Biochemist: A tryptophan sits on a strand at this site on the target, a GST N-terminal domain-containing protein from Alveolata.

The target sequence is: MQSLQFCAMARLFLAALLCTQGAVSGALLSRNAAFQPGLENMPSGSPRLYGYEHSHYTLRCRMVLGLKRIPYRMIWVAEDDAETPTNLVGKKITPIMEIPGEGAMCESLDIIERLEGDGKFGPRLLKQKTDRSDIDAWIKKLSIPMRNLGRPRYIRSSVLPEFHSSSARQRFVTTHPLPFPDSGKTLSKADWAQLAPEERVRVYDHYWDKSAELLEEMNEVLQQGEGLIDSADAVSPHGLSFDDVFFYSRMRGISLIKGLKMPPSLDAYLNKMAEKSDVPLLNQMAL

The starting minibinder, 89 residues long, is: MKVTKIYLKINDLGILQIFVEYENGTVRLLPPLKARDDDYDDDDLYDKFVKILKDFANLELTEEQAKKIIEKAREKEVFKKVVVDVEEL

Backbone model:
Amino acid sequence: MQSLQFCAMARLFLAALLCTQGAVSGALLSRNAAFQPGLENMPSGSPRLYGYEHSHYTLRCRMVLGLKRIPYRMIWVAEDDAETPTNLVGKKITPIMEIPGEGAMCESLDIIERLEGDGKFGPRLLKQKTDRSDIDAWIKKLSIPMRNLGRPRYIRSSVLPEFHSSSARQRFVTTHPLPFPDSGKTLSKADWAQLAPEERVRVYDHYWDKSAELLEEMNEVLQQGEGLIDSADAVSPHGLSFDDVFFYSRMRGISLIKGLKMPPSLDAYLNKMAEKSDVPLLNQMAL
Amino acid sequence: MKVTKIYLKINDLGILQIFVEYENGTVRLLPPLKARDDDYDDDDLYDKFVKILKDFANLELTEEQAKKIIEKAREKEVFKKVVVDVEEL
């Protein structure tokens, strides 16, 4: 994460630089850009949040905006759109928050601190993170089948806006390795990107075709989490906190996977947090 | 809260992506629909669109309104957005 310091500093320097250099490819942006609703109807001073529907880092920011009932405009960026993020903060990164009169900033936790830090957006709402190593271990086990079930689903049906074009879907596949079926080996991003496109697609198709087996594996691990969630209102006993921001943002994406057997406590939590944060689950789009 | 705008785009797989904007400027992504150019039953598509807007956005459209909206999206090039002001329906 070499970019955290640069992202904070670069919004002052690189934003000015990008304003003077102009866009390289406006036609490419118009073909590959995610669907962006018009901006003319926003309340003055409202934030704009640029990001991906699937990204847990974007979801952290959406959760805080929703929990605090801050009106904002979500702008979905295409997976192959490097120009929009680069024009705003000097590199291809999301989430990006833009507040009129304050410019653009990146890094999800810095964005959240801006929303909580000085009272402009209401009083601080979130308690500090606690040590939930039990949840961390459970999520680590889940992360493998989540990746193997989730990534093929992102590009298979294009239901999420960042994947709307074949270029965006190809970009994602090129930059997101999956383990080879025979060896279980995952190549570096560089080596994976050098494969023939057909090879990357073949690996993705394998995991799509293996969904029933992977669902059994994921459902077994999901059940191991029963009892870890304190209540539907908060994942930890001390109440609503950064524990919830990290937990819901990581788990929300499983709702895109059809056929999961949700533990009752997780199901209750996800539904309640979707309502509280105004970050809906994806069940209506599940595949 | 009332929906004030509907945004539509058809992508390269023939998927109609649907967003709604509420009066406070908030935008919500709704379930997409398959909107192929000649193999899909248009009446079924219009009925599904009406149901999605009712169920997920609390916006009741007539089938004729749904037809006008969807056909406006079909007239656009792939990836071009259509914006519909609800008060003009």
């Amino acid at each position: 994460m070499q970019s955290l310091q640069f992202c904070a500093m670069a919004r002052l320097f690189l934003a000015a630089l990008l304003c003077t250099q102009g866009a390289v490819s406006g036609a490419l942006l118009s073909r590959n850009a995610a669907f962006q609703p018009g901006l003319e109807n926003m309340p003055s001073g409202s934030p704009r949040l640029y990001g991906y529907e699937h990204s847990h880092y974007t979801l952290r920011c959406r959760m805080v905006l929703g929990l605090k009932r801050i009106p904002y405009r979500m702008i979905w960026v295409a997976e192959d759109d490097a120009e929009t993020p680069t024009n705003l903060v000097g590199k291809k990164i999301t989430p990006i928050m833009e507040i009129p009169g304050e410019g653009a900033m990146c890094e999800s936790l810095d964005i959240i601190e801006r929303l909580e830090g000085d009272g402009k957006f209401g009083p601080r709402l979130l308690k500090q993170k606690t040590d939930r190593s039990d949840i961390d271990a459970w999520i680590k086990k889940l992360s493998i089948p989540m990746r193997n079930l989730g990534r093929p689903r992102y590009i298979r049906s294009s239901v999420l806006p960042e994947f709307h074009s074949s270029s965006a879907r190809q970009r994602f596949v090129t930059t997101h390795p999956l383990p080879f079926p025979d060896s279980g080996k995952t190549l570096s991003k560089a080596d994976w990107a050098q494969l023939a496109p057909e090879e990357r697609v073949r690996v993705y198709d394998h995991y799509w075709d293996k969904s029933a087996e992977l669902l059994e594996e994921m459902n077994e691990v999901l059940q191991q989490g029963e009892g870890l969630i304190d209540s539907a209102d908060a994942v930890s006993p001390h109440g609503l906190s950064f524990d919830d921001v990290f937990f819901y943002s990581r788990m929300r994406g499983i709702s895109l996977i059809k056929g999961l057997k949700m533990p009752p406590s997780l199901d209750a939590y996800l539904n309640k947090m979707a309502e509280k944060s105004d970050v809906p689950l994806l069940n209506q789009m599940a595949l | 809260m009332k929906v004030t705008k509907i945004y539509l785009k058809i992508n390269d797989l023939g998927i109609l992506q649907i967003f709604v904007e509420y009066e406070n400027g908030t935008v919500r992504l709704l379930p997409p629909l398959k909107a192929r150019d000649d193999d899909y039953d248009d009446d079924d598509l219009y009925d599904k669109f009406v149901k999605i807007l009712k169920d997920f956005a609390n916006l009741e459209l007539t089938e004729e309104q749904a037809k006008k909206i969807i056909e406006k999206a079909r007239e656009k090039e792939v990836f071009k957005k259509v914006v519909v002001d609800v008060e003009e329906l």

How do they meet?

Structural biologist: Every structure and outcome here is a computational prediction, with no assay behind it. That tryptophan, Trp76, lies against the binder's Phe19, Val27 and Leu29. Elsewhere, the binder loop carrying Asp12 and Leu13 meets target Arg169.

Biochemist: How is the thermodynamic favourability of binding affected by changing the binder's Ile15 to Lys and Leu30 to Ile?

Structural biologist: It is predicted to fall sharply, so the start remains the running best. Originally, Ile15 grazes target Ser157 and Ser158, and Leu30 grazes target Met285. The variant cannot be placed reliably, and those faint contacts don't explain why.

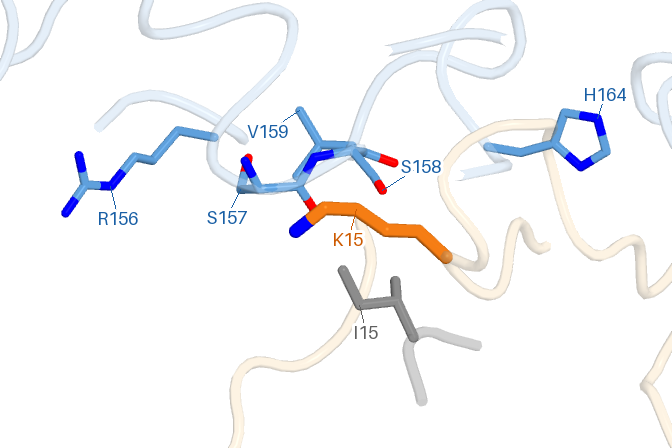
Ile15 to Lys, overlaid on the earlier pose, with the old side chain gray, the new one orange, and target residues including Ser157 and Ser158 blue. Only one of the repeated predictions is pictured each time, with dashes for its possible hydrogen bonds; the text follows the consensus of the predictions, so the two can differ.

Biochemist: How do Lys5 to Arg and Asp12 to Gln alter the way the binder recognises the target?

Structural biologist: Predicted recognition worsens greatly, leaving no dependable bound arrangement, and neither change is kept. Lys5 only brushes target Asn41, whereas Asp12 forms a salt bridge with target Arg169 and a hydrogen bond to the Ser166 backbone. Losing that negative charge is the likelier cause, though it isn't isolated.

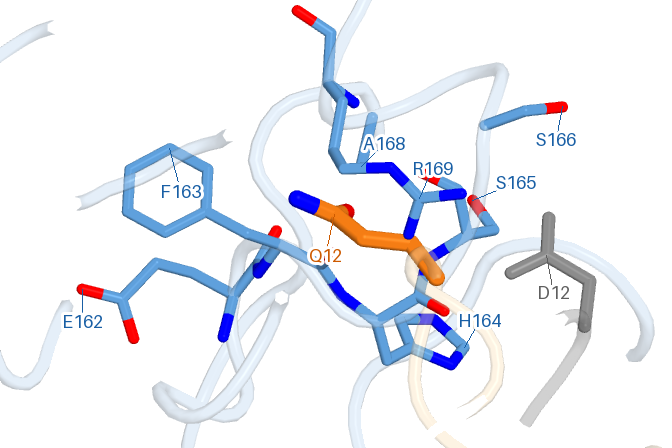
Asp12 to Gln, overlaid on the earlier pose beside target Ser165, Ser166 and Arg169.

Biochemist: What happens to binding if we go with Leu13 to Arg and Leu29 to Phe?

Structural biologist: It is predicted to improve, making this the running best. Leu13 simply rests against target Arg169; arginine adds hydrogen bonds to target Ser158 and the backbone of Ile155 and Arg156, despite the nearby like charge. On the binder's third strand, Phe29 keeps leucine's contacts with target Glu53, Trp76, Pro161 and Met285 and also reaches Leu160. The gain could come from the hydrogen bonds, fuller packing or both.

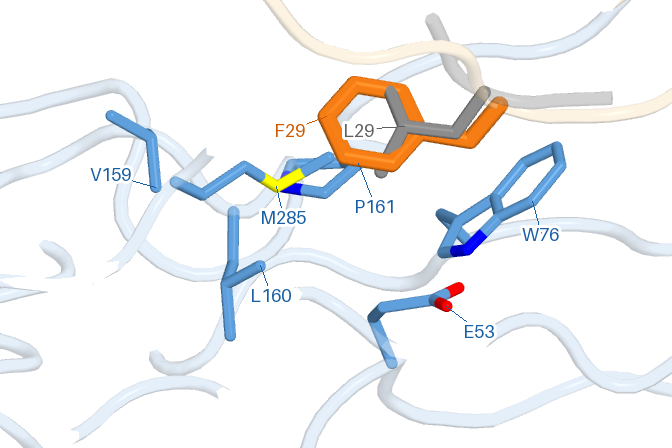
Leu29 to Phe among target Glu53, Trp76, Leu160, Pro161 and Met285.

Biochemist: From there, how do Phe29 to Val and Pro32 to Tyr affect the favourability of binding?

Structural biologist: Computed favourability drops steeply, so both are discarded. No trustworthy complex emerges. Valine may underfill the space the phenyl ring occupies, while tyrosine may be too bulky where the binder's loop proline nestles against target Val159 and Met285.

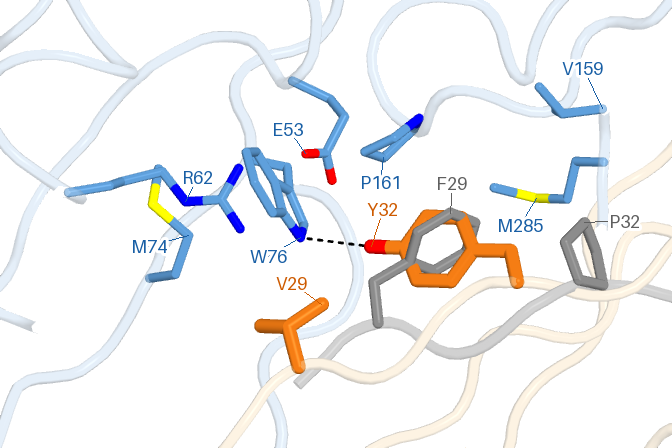
Phe29 to Val and Pro32 to Tyr, with target Trp76, Val159, Pro161 and Met285.

Biochemist: How does recognition respond to Gly25 to Arg with Lys81 to Arg?

Structural biologist: It is predicted to be far poorer, with no clear placement, and the running best stands. The Gly25 backbone hydrogen-bonds to target Arg73, while Lys81 touches target Phe35 and bonds to the Gln36 backbone. Glycine may permit a backbone shape that arginine resists, but either change could be responsible.

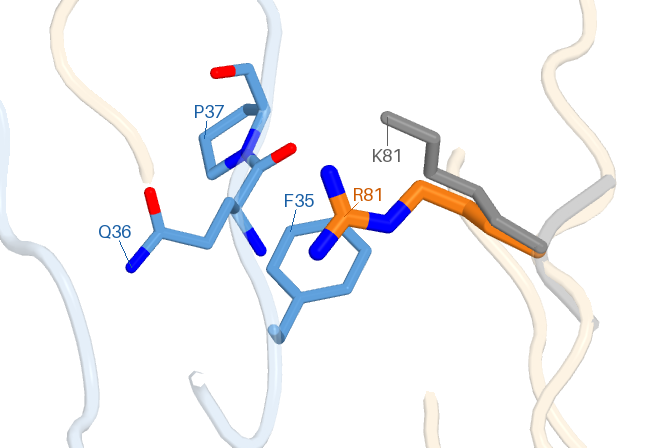
Lys81 to Arg, overlaid on the earlier pose near target Phe35, Gln36 and Pro37.

Biochemist: What happens to binding with Arg13 to Lys alone?

Structural biologist: Predicted binding gets much weaker, so arginine stays. The lysine variant has no reliable docking arrangement despite carrying the same charge. I infer that the flat guanidinium group matters, since it can spread hydrogen bonds across target Ile155, Arg156 and Ser158 in a way lysine's amine cannot easily copy.

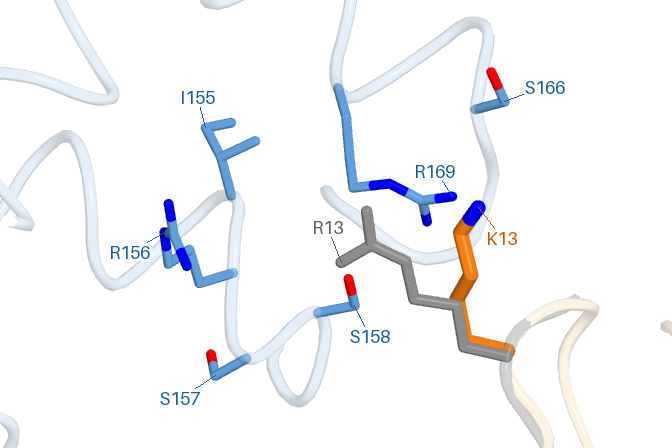
Arg13 to Lys, overlaid on the earlier pose with target Ile155, Arg156, Ser158 and Arg169.

Biochemist: Does Asp38 to Pro affect how favourable binding is?

Structural biologist: It is essentially unaffected in the prediction, and the change isn't kept. Neither residue makes a lasting target contact from this binder loop. Elsewhere, binder Asn24 picks up target Pro71, and binder Lys9 loses its hydrogen bond to the target's Ala34 backbone.

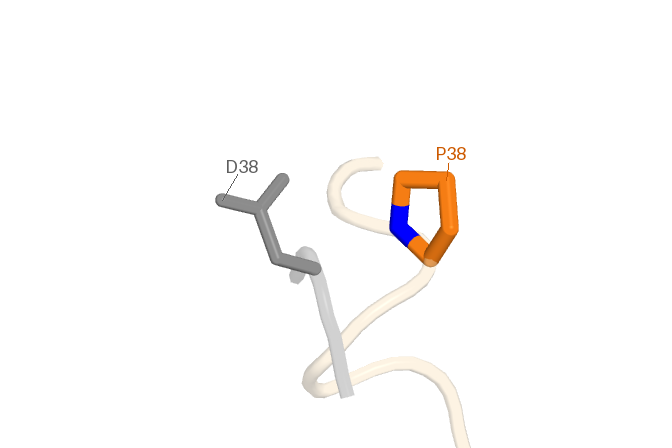
Asp38 to Pro, with no target residue near enough to draw.

Biochemist: How does Lys9 to Tyr alter recognition?

Structural biologist: Modelled recognition improves, and this becomes the running best. Lysine, on the binder's first strand, bonds to the backbone of target Ala34. Tyrosine instead lies against target Phe35 and His164 and hydrogen-bonds to that histidine. A ring with a polar tip seems to suit these aromatic neighbours, even though binder Arg13 loses its hydrogen bond to target Ser158 and binder Ile15 its packing there.

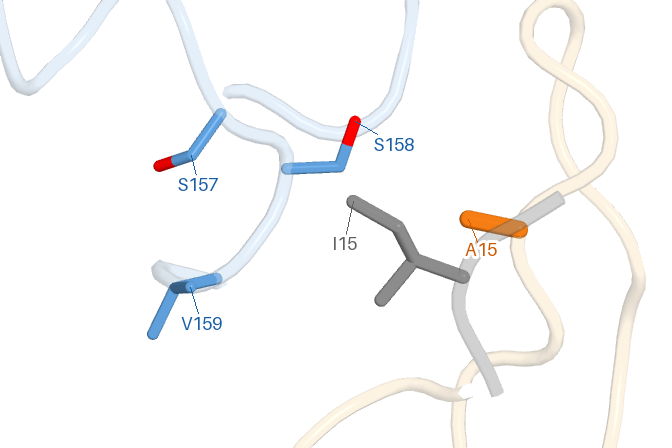
Ile15 to Ala beside target Ser157, Ser158 and Val159.

Biochemist: That jumps ahead in the order. Before Tyr9 comes in, what do Ile15 to Ala and Arg28 to Met do to binding?

Structural biologist: On the running best at that stage, which still has Lys9, predicted binding weakens and neither is kept. Ile15 packs against target Ser158 and Val159, whereas alanine only skims Ser158. Met28 gives up the salt bridge to target Asp278. Hydrogen bonds around target Ser158 also rearrange, so the cause is not isolated.

Biochemist: And on that same background, how do Phe19 to Tyr and Phe56 to Trp affect favourability?

Structural biologist: It is computed to go down, so both are dropped. Tyr19 keeps phenylalanine's contacts with target Phe35, Trp76 and Pro161. On the binder's helix, Trp56 still meets target Gln284, adds a hydrogen bond to it and reaches Pro280, while binder Ile15 loses its packing against target Ser158. The contacts don't clearly explain the decline.

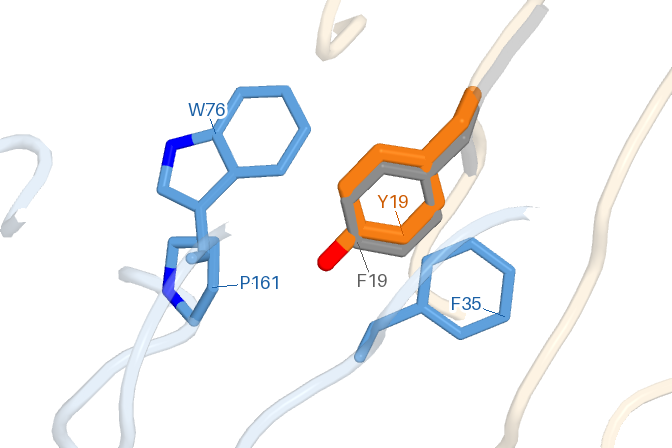
Phe19 to Tyr among target Phe35, Trp76 and Pro161.

Biochemist: So Lys9 to Tyr falls here in the order?

Structural biologist: Yes, and its predicted improvement in recognition carries Tyr9 forward alongside Arg13 and Phe29. As the only change in its variant, it earns the credit itself.

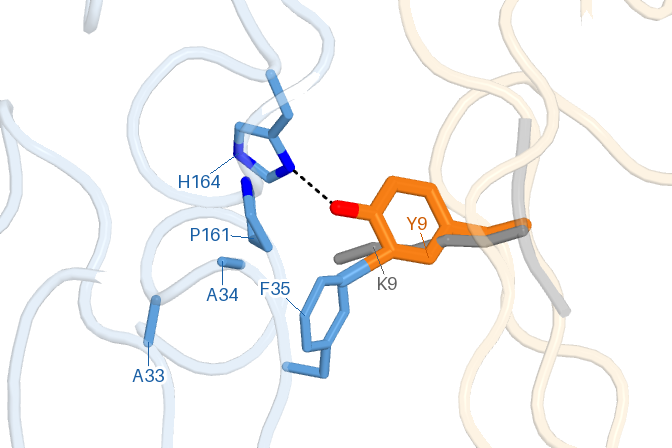
Lys9 to Tyr beside target Ala34, Phe35 and His164.

Biochemist: What happens to binding if we go with Arg13 to Tyr and Arg28 to Glu?

Structural biologist: It is expected to get much weaker, with no credible bound structure, so the running best holds. Tyrosine probably cannot reproduce arginine's bonds to the backbone of target Ile155 and Arg156. Glutamate would also put a negative charge near target Asp278, arginine's salt-bridge partner. Either could contribute.

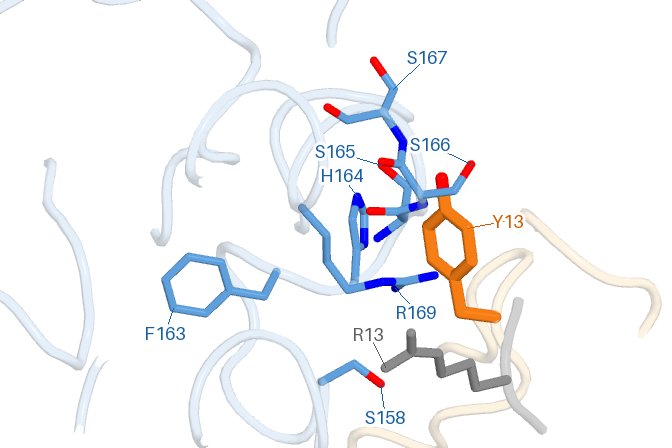
Arg13 to Tyr, overlaid on the earlier pose near target Ser158, Ser166 and Arg169.

Biochemist: How is favourability affected by Gln17 to Met and Tyr40 to Met?

Structural biologist: It is predicted to go up, and both join the running best. On the binder's second strand, position 17 trades a hydrogen bond to the target's Val159 backbone for packing against Pro161. Binder Arg13 regains its hydrogen bond to target Ser158, and Ile15 its packing there. Position 40 has no persistent contact either way, so nonpolar methionine against proline is the likelier explanation, though unproven.

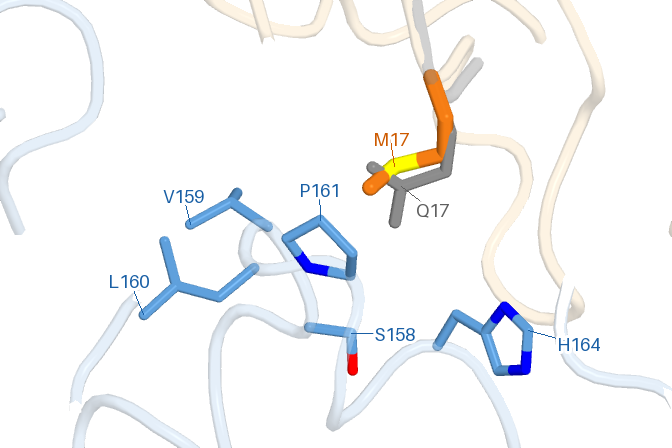
Gln17 to Met beside target Ser158, Val159 and Pro161.

Biochemist: How do Lys5 to Tyr and Phe56 to Leu alter recognition?

Structural biologist: Predicted recognition is about the same, and neither is adopted. Position 5 loses its faint touch on target Asn41, and leucine only grazes target Gln284, where phenylalanine packs. Neither contact appears to contribute much.

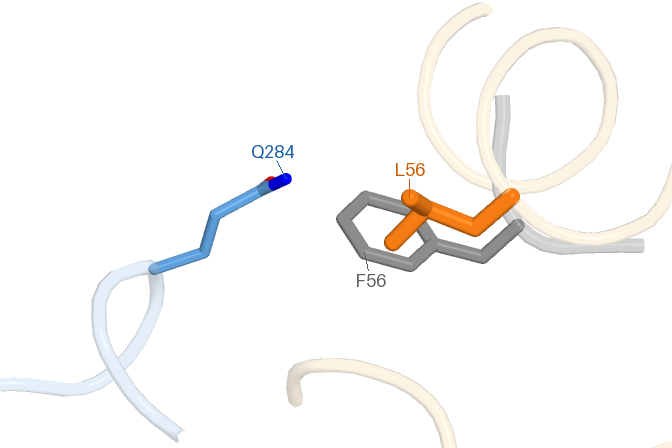
Phe56 to Leu next to target Gln284.

Biochemist: What happens to binding with Arg28 to Gly?

Structural biologist: Nothing really; predicted binding is roughly unchanged, and Arg28 stays. Glycine loses the salt bridge to target Asp278 and just brushes Trp76, while binder Tyr7 slips off target Pro37. That bridge looks dispensable, which points tentatively to the changes at positions 15 and 13 in the earlier pairs involving Arg28.

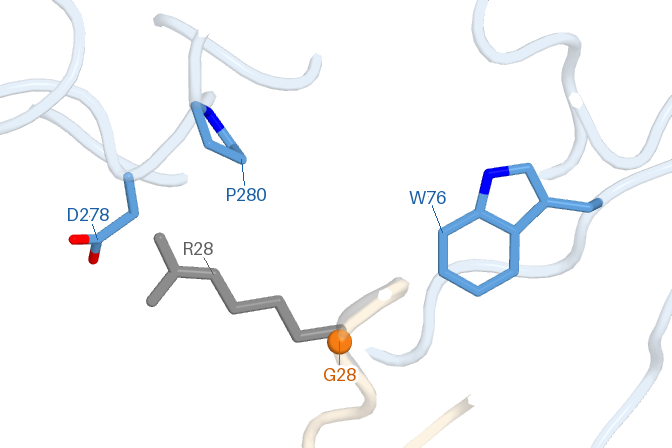
Arg28 to Gly with target Trp76, Asp278 and Pro280.

Biochemist: Do Tyr22 to Arg and Asn24 to Asp shift the favourability of binding?

Structural biologist: Computed favourability hardly moves, so the running best is unchanged. Arg22 forms a salt bridge with target Asp278 where tyrosine has no stable contact, and Asp24 rests on target Pro71 as asparagine does. Surface salt bridges often yield little because water already solvates both charges, which may apply here.

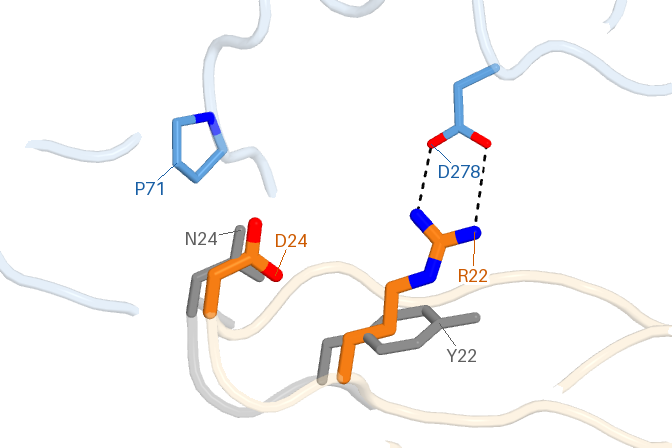
Tyr22 to Arg and Asn24 to Asp, with target Pro71 and Asp278.

Biochemist: How do Phe29 to Ile and Phe56 to Val alter recognition?

Structural biologist: It worsens greatly in the prediction, and both are rejected. Ile29 keeps target Trp76 and Pro161 but loses Glu53 and Met285, and Val56 scarcely reaches target Gln284. Binder Tyr9 and Phe19 also lose packing against target His164 and Pro37, respectively. Since leucine is tolerated at 56, I suspect the missing ring at 29.

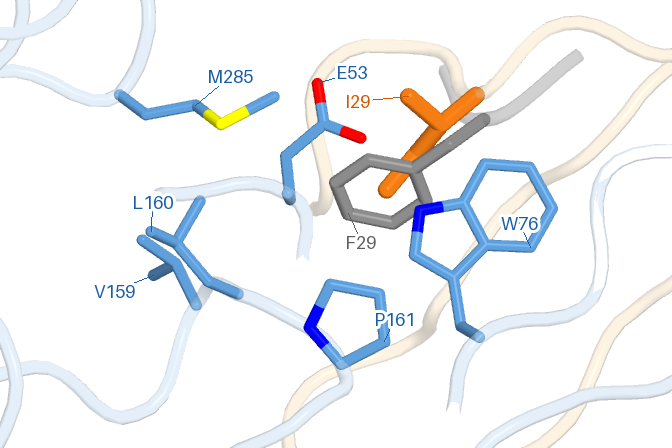
Phe29 to Ile among target Glu53, Trp76, Pro161 and Met285.

Biochemist: Which design is best overall?

Structural biologist: The one combining Lys9 to Tyr, Leu13 to Arg, Gln17 to Met, Leu29 to Phe and Tyr40 to Met. It is predicted to bind far better than the start, with a confidently modelled interface.

Its sequence is: MKVTKIYLYINDRGILMIFVEYENGTVRFLPPLKARDDDMDDDDLYDKFVKILKDFANLELTEEQAKKIIEKAREKEVFKKVVVDVEEL

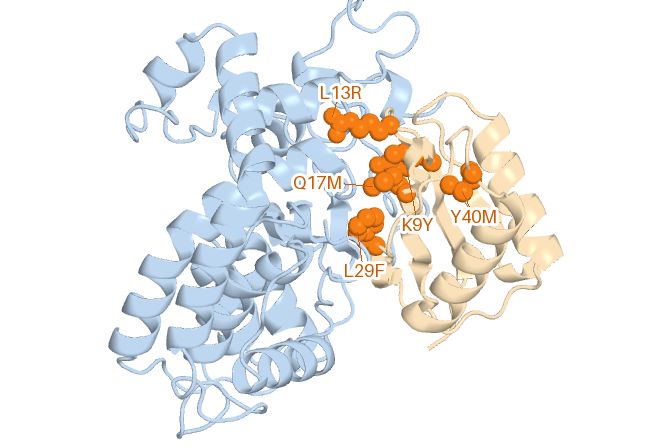
The whole final complex, with the target pale blue, the binder pale orange and side chains that differ from the start as orange spheres.

Biochemist: So what does this target want from a binder?

Structural biologist: The predictions favour nonpolar packing around target Trp76 and Pro161, supplied by binder Phe19, Phe29 and probably Met17. They favour tyrosine at binder position 9, against target Phe35 and His164, and arginine at 13, bonding to the target backbone. Keeping binder Asp12, Ile15, Gly25 and Pro32 looks prudent, though that evidence comes from paired changes. Salt bridges to target Asp278 seem to add little. The predictions argue against lysine at 13 and, less directly, against tyrosine there or a smaller, beta-branched side chain at 29.